The binder covers a largely helical surface of the crossover junction endodeoxyribonuclease RuvC from Eubacteriales, where methionine, valine and isoleucine side chains lie among polar and charged neighbors. All structures here are computed, and each change in binding is a model's prediction rather than a measurement.

Target sequence: MRILGIDPGLATMGWGVVDVERGMPHYVACGTITTTPDTLFPQRLVSIRTDVENLLARYKPDHIVFEELFFARNVTTAFTVGAARGVAITVCAAYTNQLYEYTPMQIKQAVVGYGHAEKQQVQQMLRMILKLSDIIKPDDAADAVAAAVTHAHTGRASGQFLMK

Starting binder, a 67-residue minibinder: EPESVEALRRRARELARAAEDSGNGMLVRYLEQLLEELDDPDADPERIDRNLREAEDIFREMAERRR

Structure prediction before any mutation:
């Protein structure tokens, strides 16, 4: 089974792909979708749509996982992240009904065994579990991979995390 | 000095019990995979020892920070 994880954002949207065999995740790829303020907001959203479509065509995931939207520092950031997330969800929902979401605490609990774990602990566990030589960079890609790994570990219990 | 396969199995089982007691299911699964690799006659015990040392170090650091 192949899982695509997404860490939403307007300027930077992280993505990660893992394969699951016998309950263990195997690294496939990760990266980011980037847009800049040099492009008008509607066209930044179109760019995100296009890039998400390309990820789906290339990797053909069976399940898609989003990190649940969390508090932003201000209202403007919350709206722009929400818009980018909404575009990505829309593209993914047209592709499959297997959309899931996990909170940051759920991801930390799954990856490290502790819901208040530090980001560095999550990153070190990801590197070891996925048999990588270095921690995943940038952080947005690491966060997306962590969401995908969480889904892989959740396995049969993942039905409760179906995006409502 | 390289560790024997039997010593590596003992260390991996001990860490897996500690990981299970602390609720770290993902680390348990990782260590179960290392144990399966040790049963392969073509196993690379030096690589498995390195992986196990790393897992031990990570687990110790995580346990210290949970306080």
């Amino acid at each position: 089974m192949r899982i695509l994880g997404i860490d939403p954002g307007l300027a930077t949207m992280g993505w990660g792909v893992v394969d699951v065999e016998r309950g263990m995740p195997h690294y496939v790829a990760c990266g980011t979708i980037t847009t800049t303020p040099d492009t008008l907001f509607p066209q930044r959203l179109v760019s995100i749509r296009t890039d998400v479509e390309n990820l789906l065509a290339r990797y053909k995931p069976d399940h898609i996982v989003f990190e649940e939207l969390f508090f932003a520092r201000n209202v403007t950031t919350a709206f722009t992240v929400g818009a980018a997330r909404g575009v990505a969800i829309t593209v993914c929902a047209a592709y499959t009904n297997q959309l899931y979401e996990y909170t940051p605490m759920q991801i930390k609990q799954a990856v490290v065994g502790y819901g208040h774990a530090e980001k560095q602990q999550v990153q070190q566990m990801l590197r070891m579990i996925l048999k990588l030589s270095d921690i995943i960079k940038p952080d947005d890609a690491a966060d997306a991979v962590a969401a995908a790994v969480t889904h892989a570990h959740t396995g049969r219990a993942s039905g409760q995390f179906l995006m409502k | 000095e390289p560790e024997s396969v039997e010593a590596l199995r003992r260390r991996a089982r001990e860490l897996a019990r500690a990981a299970e007691d602390s609720g770290n299911g993902m680390l348990v699964r990782y260590l179960e995979q290392l144990l399966e690799e040790l049963d392969d006659p073509d196993a690379d015990p030096e690589r498995i020892d390195r992986n196990l040392r790393e897992a031990e170090d990570i687990f110790r650091e995580m346990a210290e920070r949970r306080r």

The binder presents its second and third helices and the loop leading into the second. Edits always refer to the binder, and each design is built from and compared with the best design so far, initially the starting sequence.

The first design is Asn24Met + Arg29Leu + Glu54Asp. Loop residue Asn24 and second-helix Arg29 hydrogen bond to the backbones of target Val112 and Arg22, respectively, while third-helix Glu54 pairs with target Arg127 and lies against Met128. Predicted affinity is essentially unchanged, and the edits are not kept. Both hydrogen bonds disappear, but Leu29 meets target Met24, perhaps compensating, and Asp54 preserves the salt bridge.

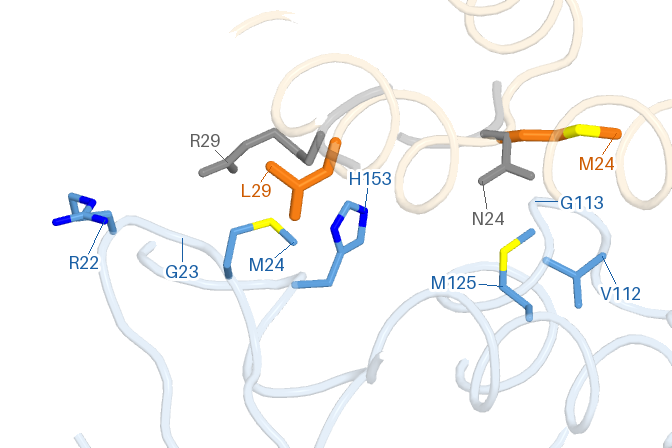
Arg29Leu and Asn24Met near target Arg22, Met24 and Val112, with old side chains gray, new ones orange and target residues blue. Throughout, dashed lines are the polar contacts of just the one model drawn; the text counts only contacts that most of the models share.

Ala55Phe + Arg65Asn + Arg66Phe alters the third helix, where Ala55 touches target Met128, Arg65 pairs with Glu118 and Arg66 rests on Tyr114. Predicted affinity falls sharply. The binder cannot be placed reliably, so crowding by phenylalanine in alanine's small space is only a conjecture.

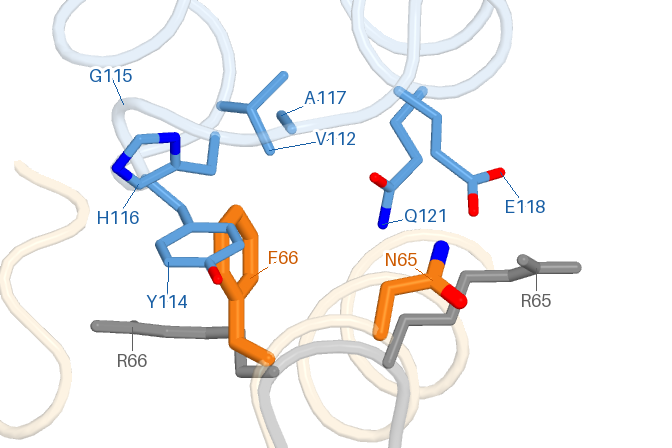
Arg65Asn and Arg66Phe, overlaid on the earlier pose, near target Tyr114 and Glu118.

Tyr30Phe + Glu36Gln + Arg66Ala replaces a tyrosine lying on target Met24, Met128 and Ile129, a glutamate paired with target Arg22, and the arginine on Tyr114. The combination is predicted to weaken binding. Phe30 loses target Met24, and neither Gln36 nor Ala66 holds a contact, so several losses may add up.

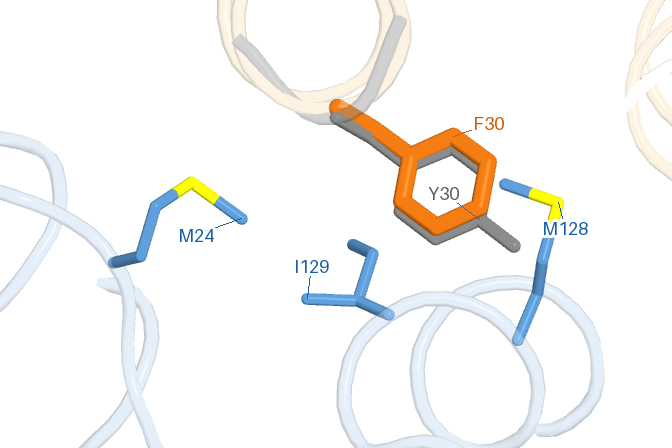
Tyr30Phe beside target Met24, Met128 and Ile129.

Tyr30Phe + Gln33Met + Glu54Ser combines the same ring edit with changes to a glutamine grazing target Met24 and to the partner of target Arg127. Predicted affinity is much lower. Met33 gains packing on target Met24, but neutral Ser54 cannot form the salt bridge, a plausible cost, and contacts with target Gly113, Tyr114 and Met125 loosen elsewhere.

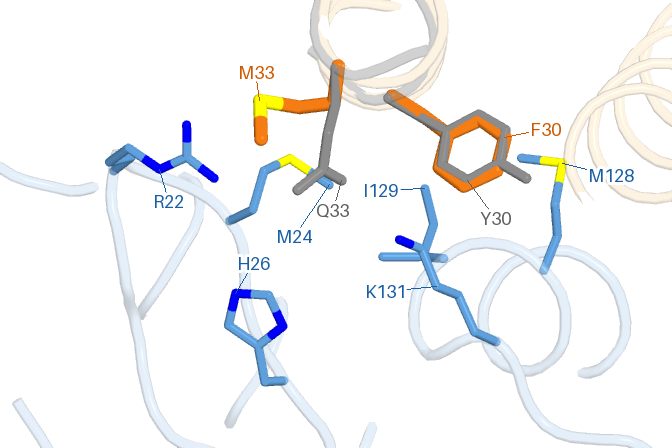
Tyr30Phe and Gln33Met near target Met24, Ile129 and Lys131.

In Glu37Asp + Ala55Val + Arg65Ala, the original residues pair with target Lys131, touch Met128 and pair with Glu118, respectively. These edits are predicted to destabilize the complex greatly. Val55 still meets target Met128, but both salt bridges vanish, with Asp37 apparently too short to reach its partner.

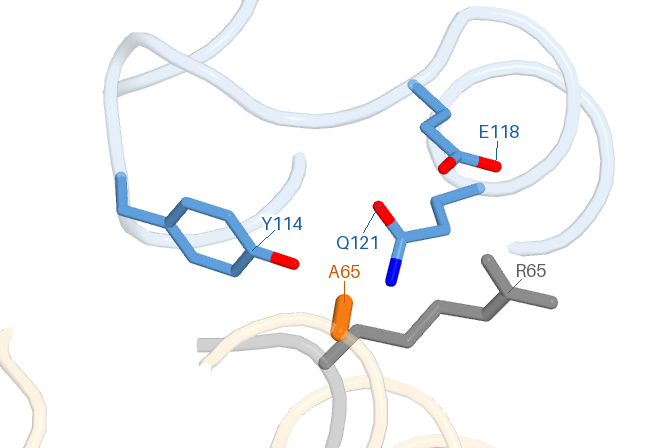
Arg65Ala near target Glu118 and Gln121.

Gly25Ser + Asp40Arg + Arg65Ser changes a second-helix glycine skimming target His153, a loop aspartate without a steady partner, and the arginine paired with target Glu118. Predicted affinity rises, and this becomes the best design so far. Ser25 hydrogen bonds to target His153 and Ser65 to Gln121, while Arg40 remains free. The small hydroxyl-bearing side chains probably outweigh the lost salt bridge.

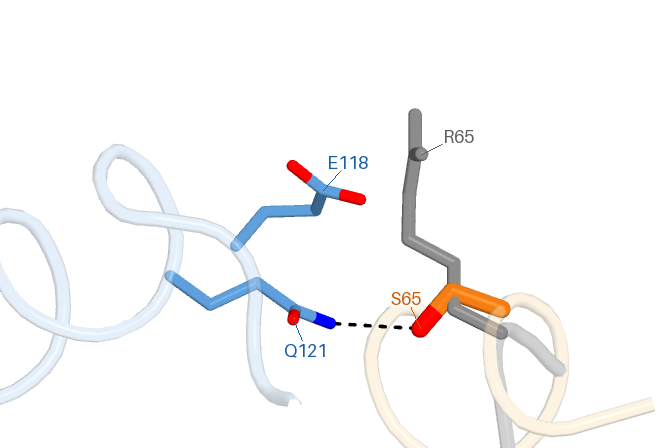
Arg65Ser beside target Glu118 and Gln121.

Asn24Val + Met26Tyr + Glu54Val removes the hydrogen bond to target Val112, the salt bridge to Arg127, and a second-helix methionine nestled among target Val111, Ile129, Val149 and His153. The design is predicted to weaken binding severely. No trustworthy arrangement emerges, though a rigid tyrosine may fit poorly where flexible methionine sat.

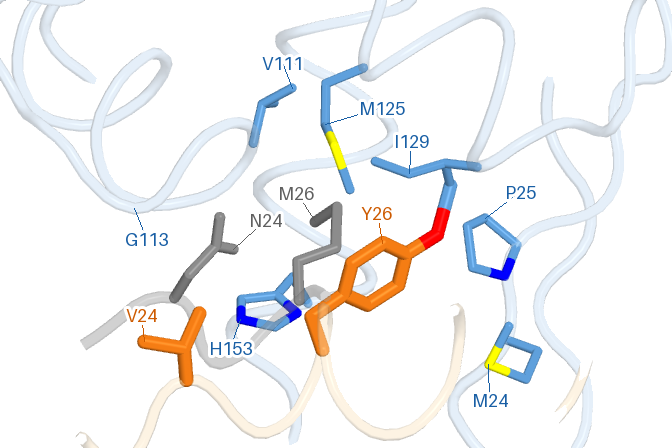
Met26Tyr and Asn24Val near target Val111, Gly113, Ile129 and His153.

Asn24Met + Arg29Leu + Tyr30Phe again replaces the residues bonded to the target backbone, along with the tyrosine on target Met128 and Ile129. Predicted affinity is lower. Leu29 and Phe30 both reach target Met24, but this packing seems not to repay the lost hydrogen bonds here.

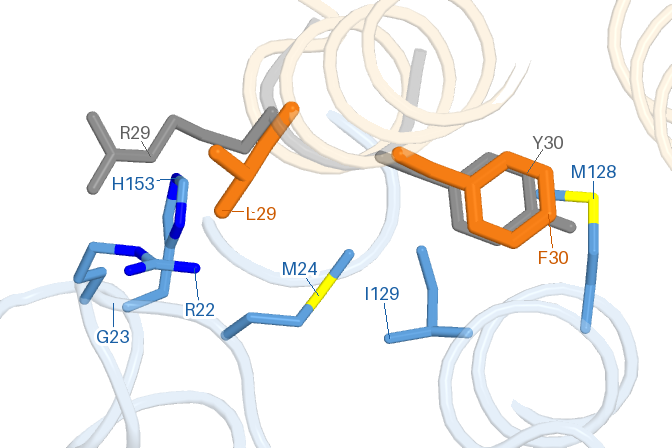
Tyr30Phe and Arg29Leu near target Arg22, Met24 and Ile129.

Met26Ile + Gln33Gly + Glu54Lys changes the nestled methionine, the glutamine near target Met24 and the acid facing Arg127. Predicted affinity drops steeply. The binder's position is uncertain, but each edit is suspect: isoleucine is branched and shorter, glycine disfavors helices, and lysine would repel arginine.

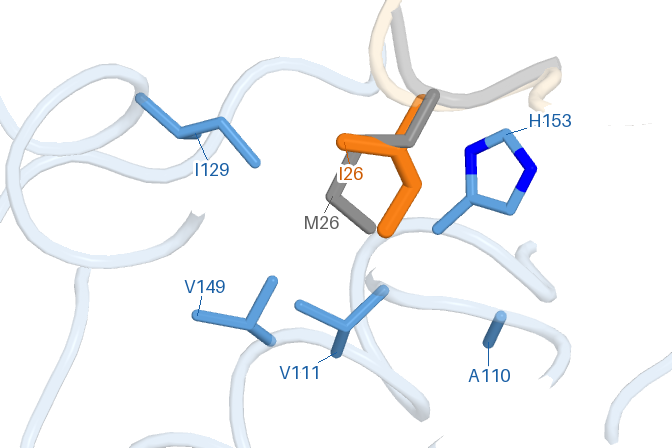
Met26Ile among target Val111, Ile129, Val149 and His153.

Gly23Phe + Glu36Ala + Arg66Lys involves a loop glycine brushing target Gln109 and Gly113, a glutamate now lacking a steady partner, and the arginine on target Tyr114. It is predicted to destabilize the complex. Phe23 and Ala36 add no packing and Lys66 still meets the tyrosine, so the contacts offer little explanation.

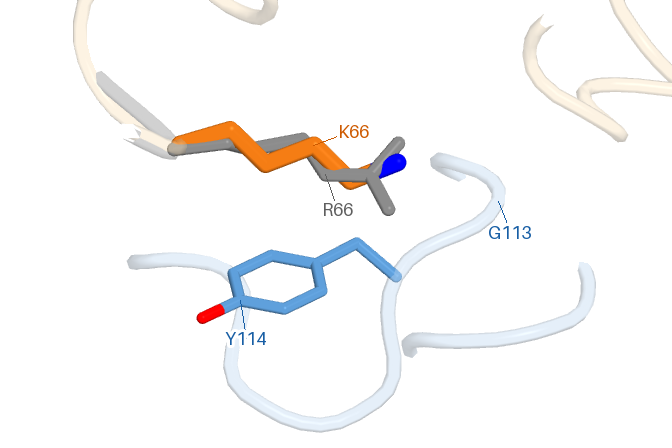
Arg66Lys beside target Gly113 and Tyr114.

Arg29Val + Glu54Arg + Arg66Ser replaces residues that engage target Arg22, Arg127 and Tyr114, respectively. Predicted affinity is far lower. Val29 makes only glancing contact, Ser66 leaves the tyrosine, and Arg54 brings a positive charge close to target Arg127, probably turning attraction into repulsion.

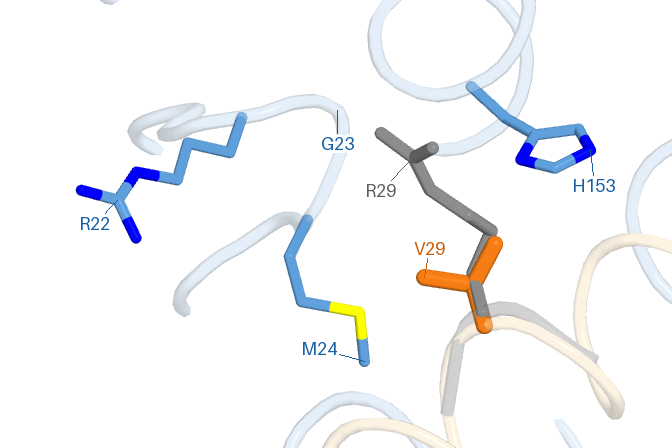
Arg29Val near target Arg22, Met24 and His153.

In Leu27Glu + Tyr30Trp + Met62Lys, second-helix Leu27 borders target Met125, Tyr30 covers Met128 and Ile129, and third-helix Met62 lies on Val112 and Met125. The edits are predicted to weaken binding greatly. The model settles on no dependable pose, perhaps because charges and a larger ring intrude on a nonpolar patch.

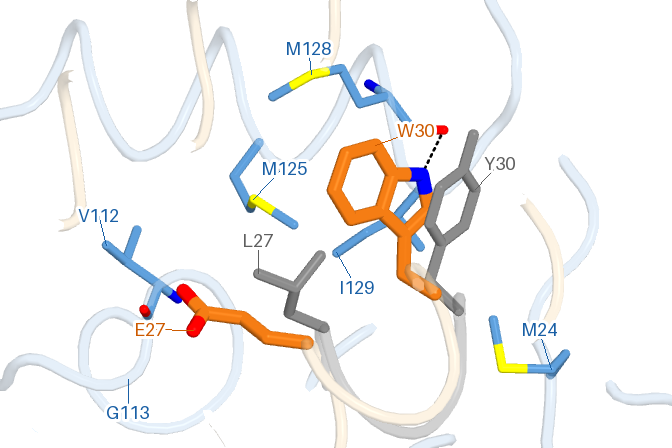
Tyr30Trp and Leu27Glu near target Met125, Met128 and Ile129.

Gly23Arg + Glu37Met + Arg66Ile revisits the glycine near target Gly113, the partner of Lys131 and the arginine on Tyr114. Predicted affinity falls a long way. Arg23 gains little and Ile66 keeps the tyrosine contact, leaving the lost salt bridge at position 37 as the most visible cost.

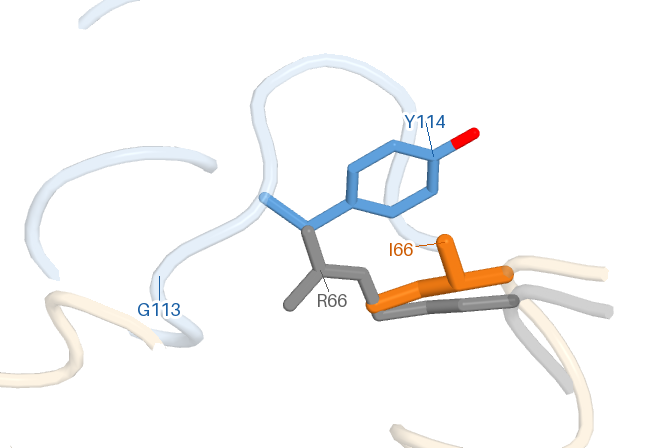
Arg66Ile beside target Gly113 and Tyr114.

Arg29Leu + Glu54Asp + Ile58Phe joins edits facing target Arg22 and Arg127 with one at a third-helix isoleucine lying on target Gln124, Met125 and Met128. The design is predicted to stabilize the complex and is carried forward. Phe58 extends to target Val112 and Gln121, Leu29 covers target Met24 and Ile129, and Asp54 keeps its salt bridge. Fuller packing by the ring is a likely contributor, since the other two edits appeared earlier without a gain, although in a different setting.

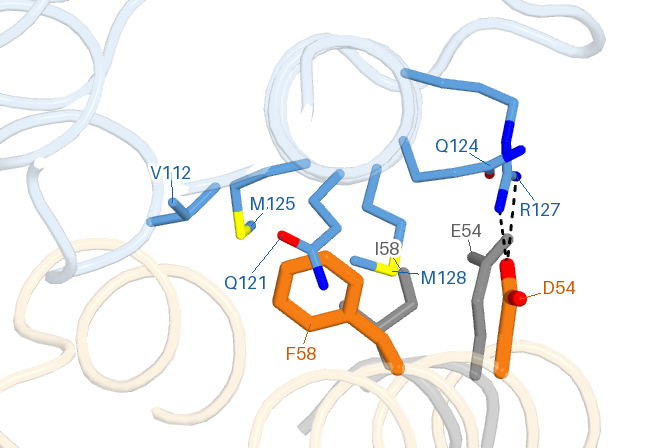
Ile58Phe and Glu54Asp against target Val112, Met125, Arg127 and Met128.

In Gln33Asn + Arg47Lys + Glu61Asn, Gln33 rests on target Met24, while on the third helix Arg47 has no steady partner and Glu61 grazes target Gln121. Predicted affinity holds about level, so the edits are dropped. Asn33 hydrogen bonds to target Lys131 and Asn61 to Gln121, but such bonds may merely replace those to water.

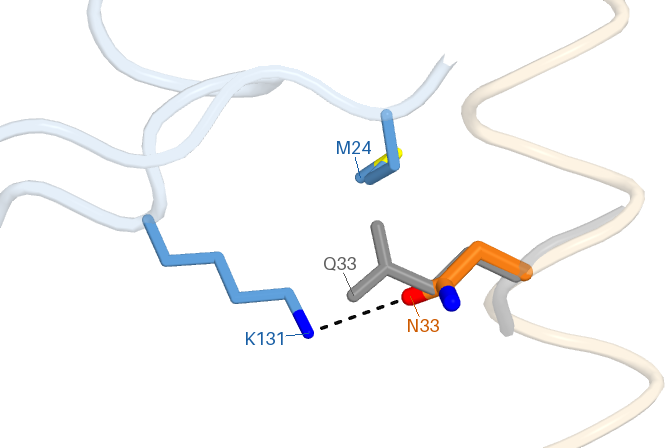
Gln33Asn between target Met24 and Lys131.

Asn24Met + Tyr30Phe + Pro45Leu changes the asparagine bonded to target Val112, the tyrosine now covering Met125, Met128 and Ile129, and a proline away from the interface. Predicted binding is about the same, and the best design so far stands. Phe30 retains the tyrosine's contacts, suggesting that the hydroxyl is dispensable in this setting.

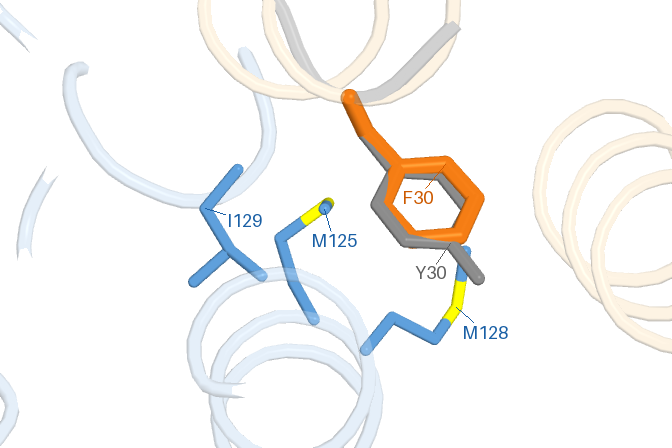
Tyr30Phe against target Met125, Met128 and Ile129.

Asn24Met + Glu61Ser + Met62Val alters that asparagine, the glutamate near target Gln121, and a methionine now touching target Val112, Tyr114 and Gln121. It is predicted to strengthen binding, and all three edits are retained. Binder Met24 makes little contact, but Ser61 hydrogen bonds to target Gln121 through side chain and backbone, Val62 stays on Val112, and Ser65 gains Tyr114. Smaller side chains may let the helix sit more snugly.

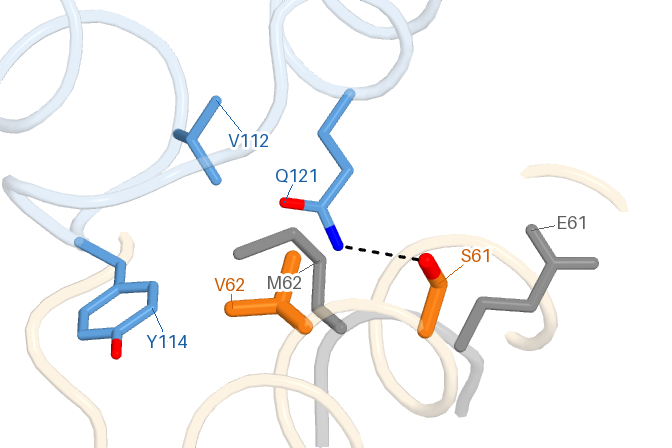
Met62Val and Glu61Ser near target Val112, Tyr114 and Gln121.

Met24Ile + Leu27Lys + Arg66Tyr replaces the loosely engaged loop methionine, a leucine on target Met125, and an arginine that lies on target Tyr114 and bonds to the Gly113 backbone. Predicted affinity is markedly lower. Tyr66 gains hydrogen bonds to target Glu118 and Gln121, but Lys27 packs poorly, and binder Met26, Asp54 and Phe58 lose target Ile129, Arg127 and Val112, respectively. A charge beside the nonpolar center may shift the whole interface.

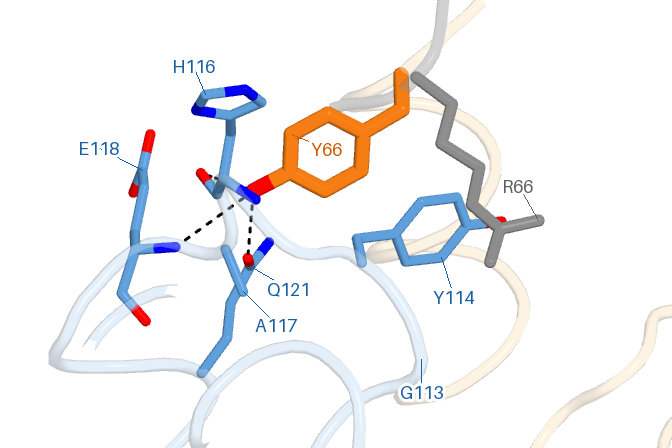
Arg66Tyr near target Tyr114, Glu118 and Gln121.

The best design overall carries Asn24Met + Gly25Ser + Arg29Leu + Asp40Arg + Glu54Asp + Ile58Phe + Glu61Ser + Met62Val + Arg65Ser. Its interface is modelled with confidence, and its predicted affinity is much higher than that of the starting binder.

Final sequence: EPESVEALRRRARELARAAEDSGMSMLVLYLEQLLEELDRPDADPERIDRNLRDAEDFFRSVAESRR

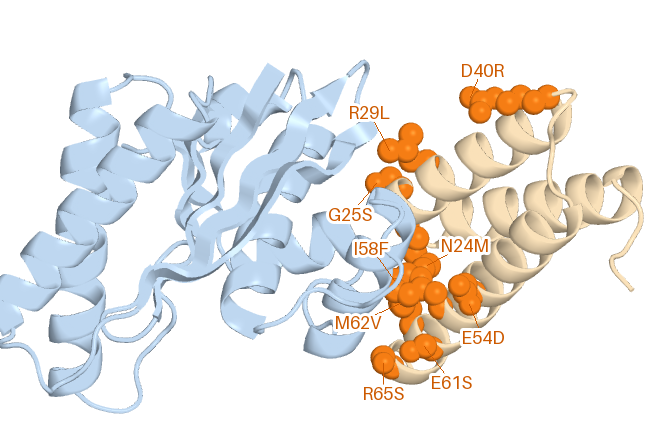
The final complex, with the target pale blue, the binder pale orange and side chains that differ from the start as orange spheres.

Because edits came in groups, the preferences of single positions remain inferences. The predictions favor a nonpolar center over target Val111, Val112, Met125, Met128 and Ile129, supplied by binder Met26, Leu27, Leu29, Phe58, Val62 and tyrosine or phenylalanine at 30. Around it, they favor an acid at 54 for target Arg127, glutamate at 37 for Lys131, serine at 25 for His153, serines at 61 and 65 for Gln121, and arginine at 66 against Tyr114. They argue against charges at 27 or 62, neutral or basic residues at 54, side chains larger than alanine at 55, and replacing Met26, Glu37 or Arg66.